Nanobody design against a bacterial antibiotic biosynthesis monooxygenase

A helical tryptophan is the most distinctive residue at this site on the target, an antibiotic biosynthesis monooxygenase from Pseudomonadota. Around it lie polar helix faces, charged loops and hydrophobic strand residues. The binder is a 120-residue nanobody. All structures here are computed, as is every verdict on whether binding rises, falls or holds; nothing is measured.

Target sequence: MSGPEILVKCLGKATKGKIKMITLIMRVRIKADQVDVFTGLVTQLATDVYANEPDCLAFEVRQSQEDPTLFVFYECFRNQEAHSAHPDMPYHKAMSEAGWDCVDGEPQIEYLTPLAGAPAAFRGA

Starting nanobody: QVQLQESGGGLVQAGGSLRLSCAASGSVRLIIPMGWYRQAPGKQRELVAHSLRGGGTDYADSVKGRFTISRDNAKNTVYLQMNSLKPEDTAVYYCNAIALTGRRLEGNYWGQGTQVTVSS

Structure prediction before any mutation:
Amino acid sequence: MSGPEILVKCLGKATKGKIKMITLIMRVRIKADQVDVFTGLVTQLATDVYANEPDCLAFEVRQSQEDPTLFVFYECFRNQEAHSAHPDMPYHKAMSEAGWDCVDGEPQIEYLTPLAGAPAAFRGA
Amino acid sequence: QVQLQESGGGLVQAGGSLRLSCAASGSVRLIIPMGWYRQAPGKQRELVAHSLRGGGTDYADSVKGRFTISRDNAKNTVYLQMNSLKPEDTAVYYCNAIALTGRRLEGNYWGQGTQVTVSS
Repeated sequence: MSGPEILVKCLGKATKGKIKMITLIMRVRIKADQVDVFTGLVTQLATDVYANEPDCLAFEVRQSQEDPTLFVFYECFRNQEAHSAHPDMPYHKAMSEAGWDCVDGEPQIEYLTPLAGAPAAFRGA
Repeated sequence: QVQLQESGGGLVQAGGSLRLSCAASGSVRLIIPMGWYRQAPGKQRELVAHSLRGGGTDYADSVKGRFTISRDNAKNTVYLQMNSLKPEDTAVYYCNAIALTGRRLEGNYWGQGTQVTVSS
């Protein structure tokens, strides 16, 4: 980025639908008797992601304090290539297949536009 | 299992237009990003355009202003309108999607490809 208007105007500057960094939240509801199984699966997944996917800029898993069957994933990828490669990793395939039976209903996924506080990609990491 | 089927490729003169389509079928519950990659002979596969489920898009610099991606989430279909085609756009175009299926939380899927040839 260059020029003095970059931080404020570039974030608000509409190049209409152009997003390189991929940021998303996924909400997953888990069958009550599968919460411990799923927790183990996603804990291992997060470990493997951080060890093996340097272009996954954030991979954070949270569990609701009020409803322990609700899990929230916050994920950020440098670009679409990194996003597409993520599910191809052998540890992701293993987690995704085992985790399929744990899920109660359809996961909700929402893509987000980075506005402020973007991690490594925004700061040039 | 998810299958992606491309259509709309072919031979076209420089300056012409083509519209590619890619429909997803099979045990698809939800498709999240869909997009197009291309591979010319002797080159690496490169991203052309992608569309996120919420409407965000991105394009390779070489096609900005000439190509437009759109999607129909109800039909699990993505389209690539290619205008002002150039010989350097000649490539096999591949549809790509990340999808949730009835068997797997997330998977990465590819079509078989469709040839686009732009003659001088």

Numbering runs sequentially along each chain, without an antibody scheme. Every change is in the binder and is made on the best design so far.

1. If glycine 102 to aspartate is tested, the prediction is that it comes out ahead of the starting design. This CDR3 position makes a backbone hydrogen bond to target Trp100 both before and after. The new side chain adds no contact, so the interface does not explain the gain. Asp102 is carried forward.

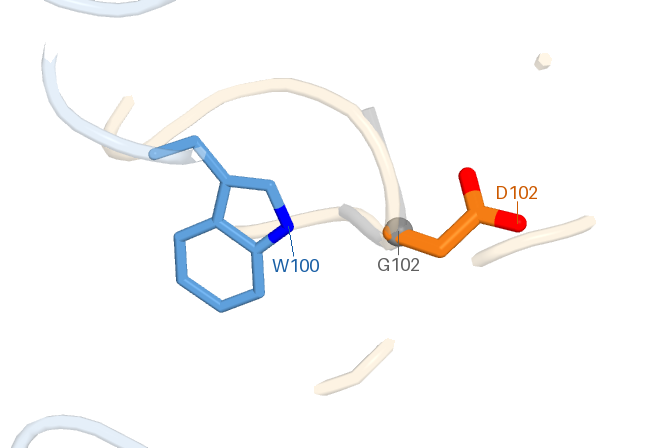
Glycine 102 to aspartate beside target Trp100, with the old residue in gray, the new one in orange and the target's residues in blue. Here and below, any dashes link polar atoms that lie close in one sampled model; the discussion ignores those that don't recur across predictions.

2. Benchmarked against the best design so far, the arginine 104 to leucine variant ranks lower for predicted binding. The CDR3 arginine hydrogen-bonds to the backbone of target Pro87 and lies along Lys93, Ser96 and Glu97. The variant has no reliable pose. Leucine cannot make that bond, which may matter with the loop in its present arrangement.

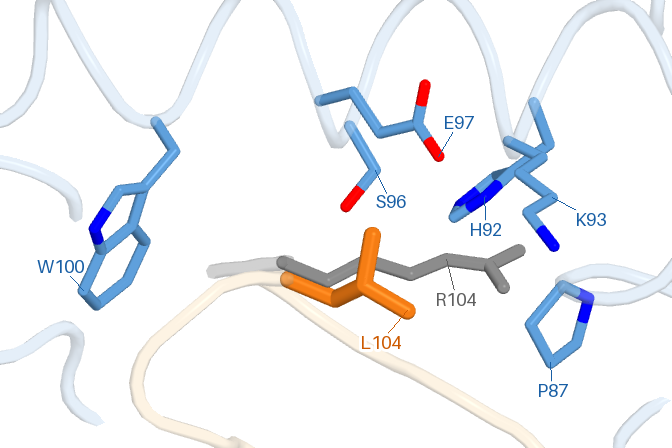
Arginine 104 to leucine, with target Pro87, Lys93, Ser96 and Glu97.

3. Checked in silico, threonine 57 to glutamate, threonine 101 to aspartate, arginine 104 to serine and glycine 107 to tyrosine together look like a downgrade. Binder Thr57, Thr101 and Gly107 only graze target Ile19, Trp100 and Pro87, respectively. Losing the better-connected Arg104 is a plausible cause, but the variant cannot be placed with confidence and no change is isolated.

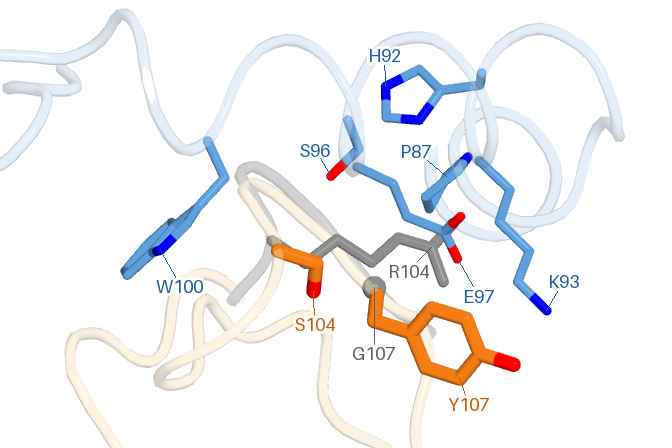
Arginine 104 to serine and glycine 107 to tyrosine, with target Pro87, Lys93, Ser96 and Glu97.

4. For arginine 29 to tryptophan, leucine 30 to proline, histidine 50 to arginine and leucine 105 to phenylalanine, the computed call is greatly weakened binding. Beforehand, binder Arg29 touches target Trp100, Leu30 is peripheral and His50 meets target Gln80. Binder Leu105 nestles among target Met95, Ser96, Gly99, Trp100 and Val103. No dependable pose emerges. Crowding by larger side chains or a proline distorting CDR1 could each be responsible.

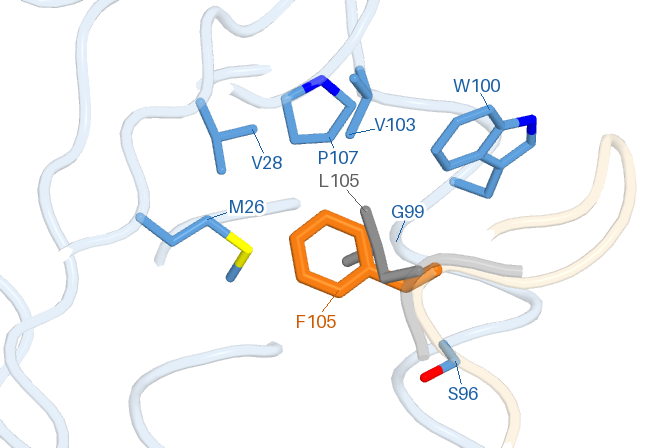
Leucine 105 to phenylalanine, with target Ser96, Gly99, Trp100 and Val103.

5. With leucine 30 to isoleucine, leucine 100 to phenylalanine, aspartate 102 to tyrosine and arginine 103 to lysine in place, predicted binding is about the same as for the best design so far. Binder Phe100 keeps target Pro107 and adds Met26, while binder Ile30 reaches target Glu106. Binder Tyr102 loses the backbone bond to target Trp100, which it and Lys103 only brush. Gains and losses may cancel, and the set is not kept.

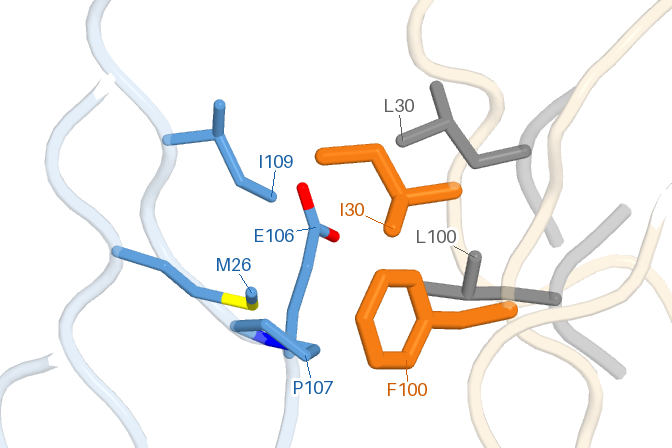
Leucine 100 to phenylalanine and leucine 30 to isoleucine, with target Met26, Glu106, Pro107 and Ile109.

6. If asparagine 108 to histidine is tested, it is expected to fall behind the best design so far. This CDR3 asparagine sits against target Ser84 and Asp88, hydrogen-bonding to Asp88 and to the Ser84 backbone. The variant yields no trustworthy pose. A bulkier ring probably cannot reproduce the geometry of the small amide.

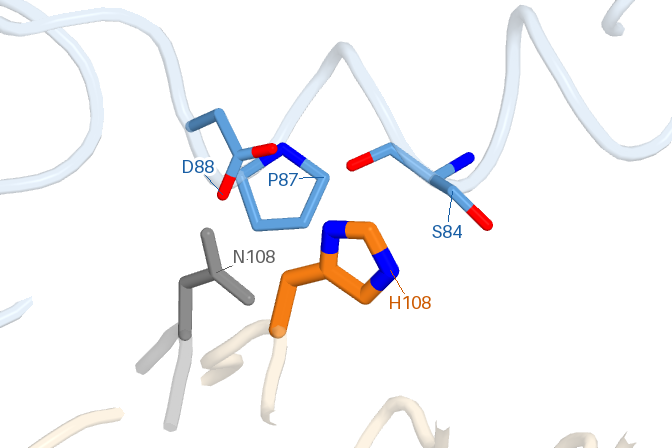
Asparagine 108 to histidine, with target Ser84, Pro87 and Asp88.

7. Set against the best design so far, the variant combining proline 33 to serine, arginine 53 to isoleucine, arginine 104 to leucine and glutamate 106 to phenylalanine ranks higher for predicted binding. In CDR1, Ser33 trades proline's contacts with target Gln80 and His83 for a hydrogen bond to Gln80. In CDR2, Ile53 rests on target Tyr111, which arginine hardly reached. Binder Phe106 gives up hydrogen bonds to target His92 and Ser96 but escapes a like charge near Glu75 and settles against hydrophobic Met26 and Ile109. The rest of CDR3 appears to shift: Leu104 now meets target Gly105, Arg103 leans on target Trp100, and Asp102 and Leu105 lose their backbone bonds. Binder Arg29 also gains a salt bridge to target Glu106. All four changes are kept, and none can be credited alone. Leu104 was unfavorable by itself, so its effect seems to depend on its neighbors.

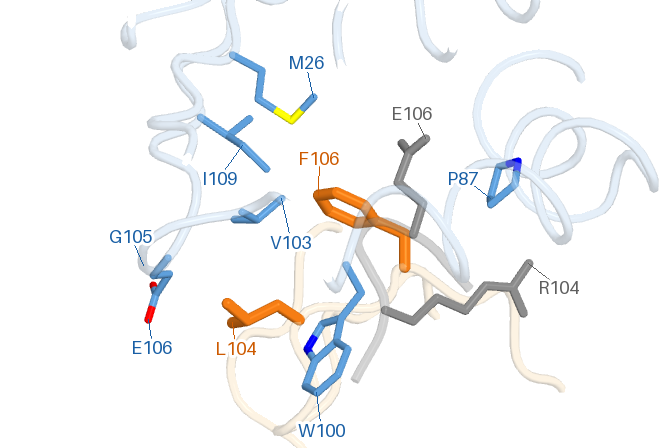
Glutamate 106 to phenylalanine and arginine 104 to leucine, with target Met26, Trp100, Gly105 and Ile109.

8. Modelled alone, arginine 103 to asparagine looks like a large step down. The CDR3 arginine lies against target Trp100, and the variant has no credible pose. A long cationic side chain suits an indole ring, and asparagine probably lacks the reach and charge. Lysine was tolerated here, though among other changes and before the loop shifted.

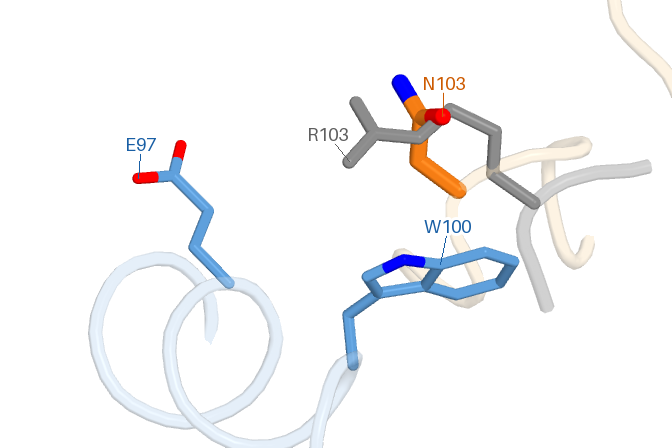
Arginine 103 to asparagine, with target Glu97 and Trp100.

9. For isoleucine 98 to leucine, the computed verdict is much weaker binding than for the best design so far. This CDR3 isoleucine fits against the helix bearing target His83 and Ser84, and the variant cannot be positioned reliably. Leucine is the same size and similarly hydrophobic, so the position of the branch may be what counts.

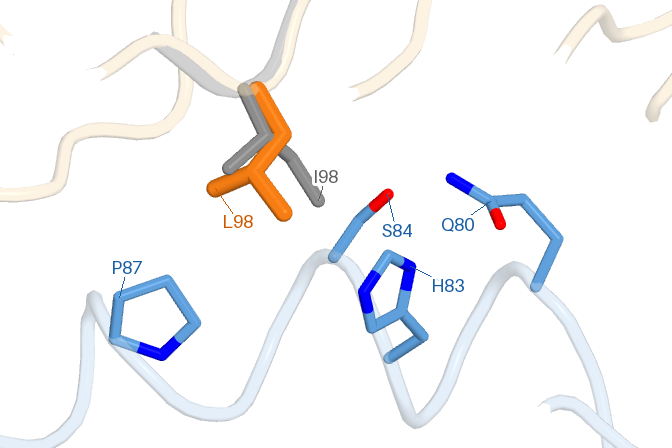
Isoleucine 98 to leucine, with target Gln80, His83, Ser84 and Pro87.

10. With isoleucine 98 to serine in place, predicted binding is far weaker than for the best design so far, again without a convincing pose. Serine offers little nonpolar surface to target His83 and Ser84. Together with the leucine result, this suggests the position needs both isoleucine's bulk and its shape.

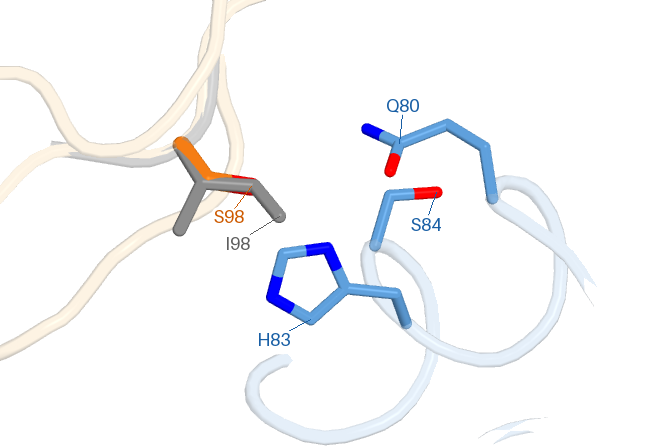
Isoleucine 98 to serine, laid onto the earlier design's pose, with target Gln80, His83 and Ser84.

11. If asparagine 108 to glutamate is tested, the prediction puts it far behind the best design so far. The resulting pose is too uncertain to interpret. Glutamate cannot donate the amide's hydrogen bonds to target Ser84 and Asp88, and it would bring a negative charge near Asp88. Like the histidine result, this points to a need for a compact donor.

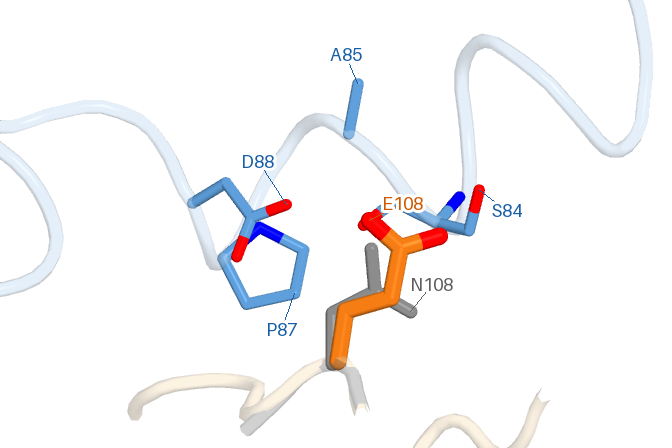
Asparagine 108 to glutamate, laid onto the earlier design's pose, with target Ser84, Pro87 and Asp88.

12. Compared with the best design so far, the phenylalanine 106 to tyrosine variant ranks lower for predicted binding. The ring keeps target Met26 but exchanges Ile109 for Pro87, while binder Leu100 picks up target Glu106. The added hydroxyl may suit this hydrophobic spot poorly and push the ring away from Ile109.

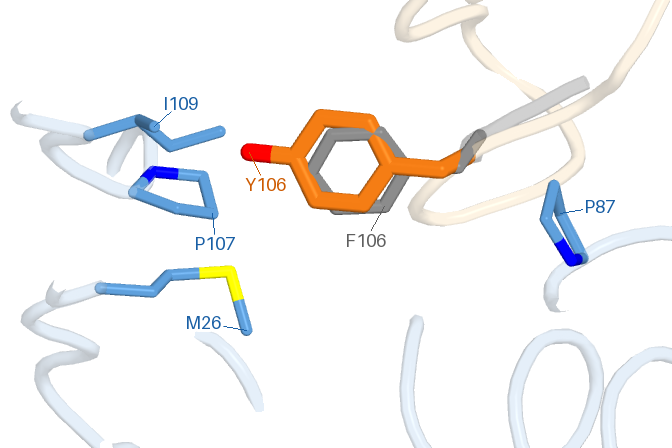
Phenylalanine 106 to tyrosine, with target Met26, Pro87 and Ile109.

13. Checked in silico, threonine 57 to leucine looks like a wash. The CDR2 threonine makes a backbone hydrogen bond to target Lys20, which leucine merely skims, and framework Leu47 loses touch with target Glu81. Neither contact appears essential. Thr57 stays.

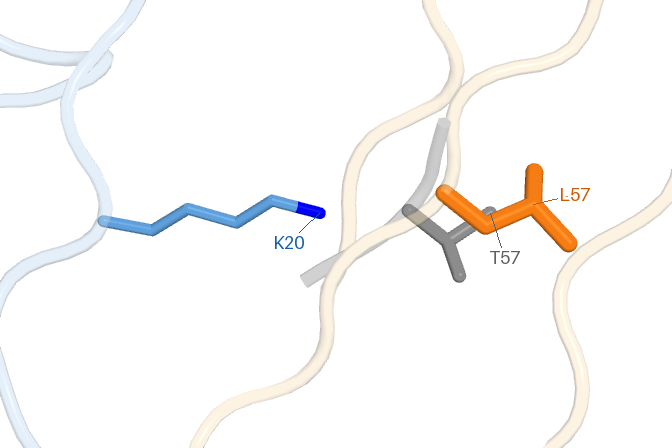
Threonine 57 to leucine, with target Lys20.

14. For leucine 105 to lysine, the computed call is weakened binding. The CDR3 leucine covers target Ser96, Glu97 and Trp100. Lysine keeps only Glu97, with which it forms a salt bridge, and binder Leu104 moves against Trp100. The ion pair probably does not repay the lost nonpolar contact.

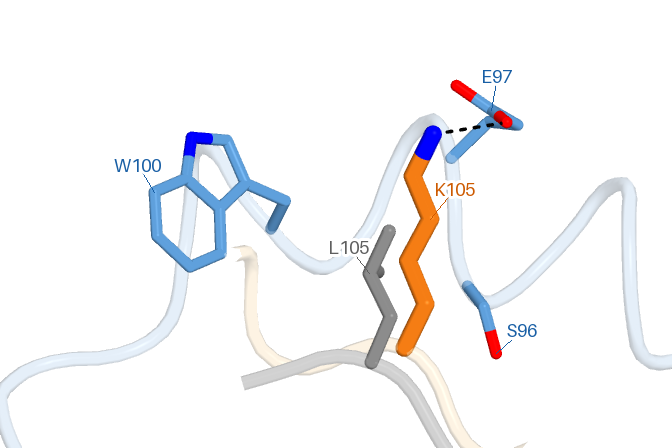
Leucine 105 to lysine, with target Ser96, Glu97 and Trp100.

15. With isoleucine 32 to leucine in place, predicted binding is stronger than for the best design so far. The CDR1 isoleucine touches target Tyr111, whereas leucine spans both Ile109 and Tyr111, although binder Tyr37 loses contact with target Glu81. Branching farther from the backbone may let leucine cover this hydrophobic strand better. Leu32 is kept.

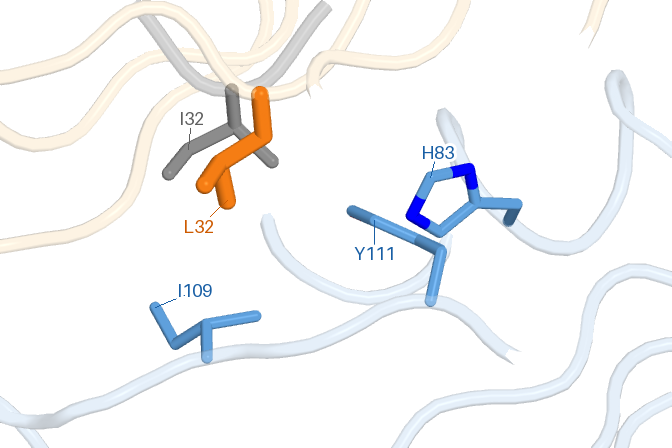
Isoleucine 32 to leucine, with target His83, Ile109 and Tyr111.

The best design overall is variant 15, which carries the new residues Leu32, Ser33, Ile53, Asp102, Leu104 and Phe106. Its predicted binding is far better than that of the starting design, and its modelled interface is moderately confident.

Final sequence: QVQLQESGGGLVQAGGSLRLSCAASGSVRLILSMGWYRQAPGKQRELVAHSLIGGGTDYADSVKGRFTISRDNAKNTVYLQMNSLKPEDTAVYYCNAIALTDRLLFGNYWGQGTQVTVSS

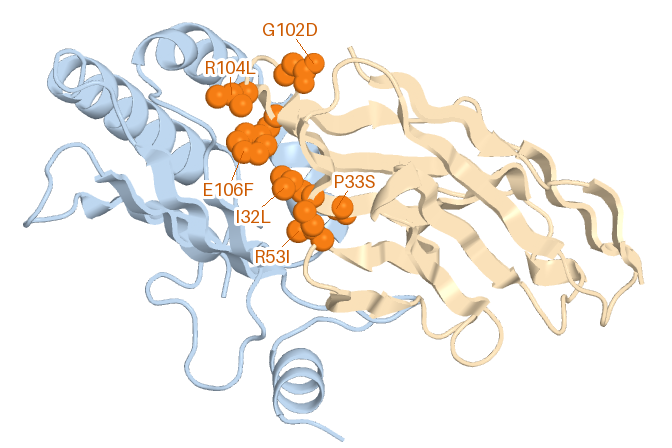
The final complex, with the target in pale blue, the binder in pale orange and side chains that differ from the start as orange spheres.

The predictions favor hydrophobic cover for the target's strand residues Ile22, Met26, Ile109 and Tyr111, supplied by binder Leu32, Leu52, Ile53 and Phe106. Along the target's helices they favor precise fits: binder Ile98 against His83 and Ser84, and the amide of binder Asn108 bonding to Ser84 and Asp88. Around target Trp100 and Ser96, they favor a long cationic side chain at binder position 103 and leucine at 105. The final model also pairs binder Ser33 with target Gln80 and binder Arg29 with target Glu106, though neither is tested alone.

The predictions argue against leucine or serine at binder position 98, histidine or glutamate at 108, asparagine at 103, lysine at 105 and tyrosine at 106. They also discourage replacing Arg104 with leucine in isolation. Even conservative swaps deserve individual checks, since isoleucine to leucine is predicted to help at position 32 and to cost heavily at 98.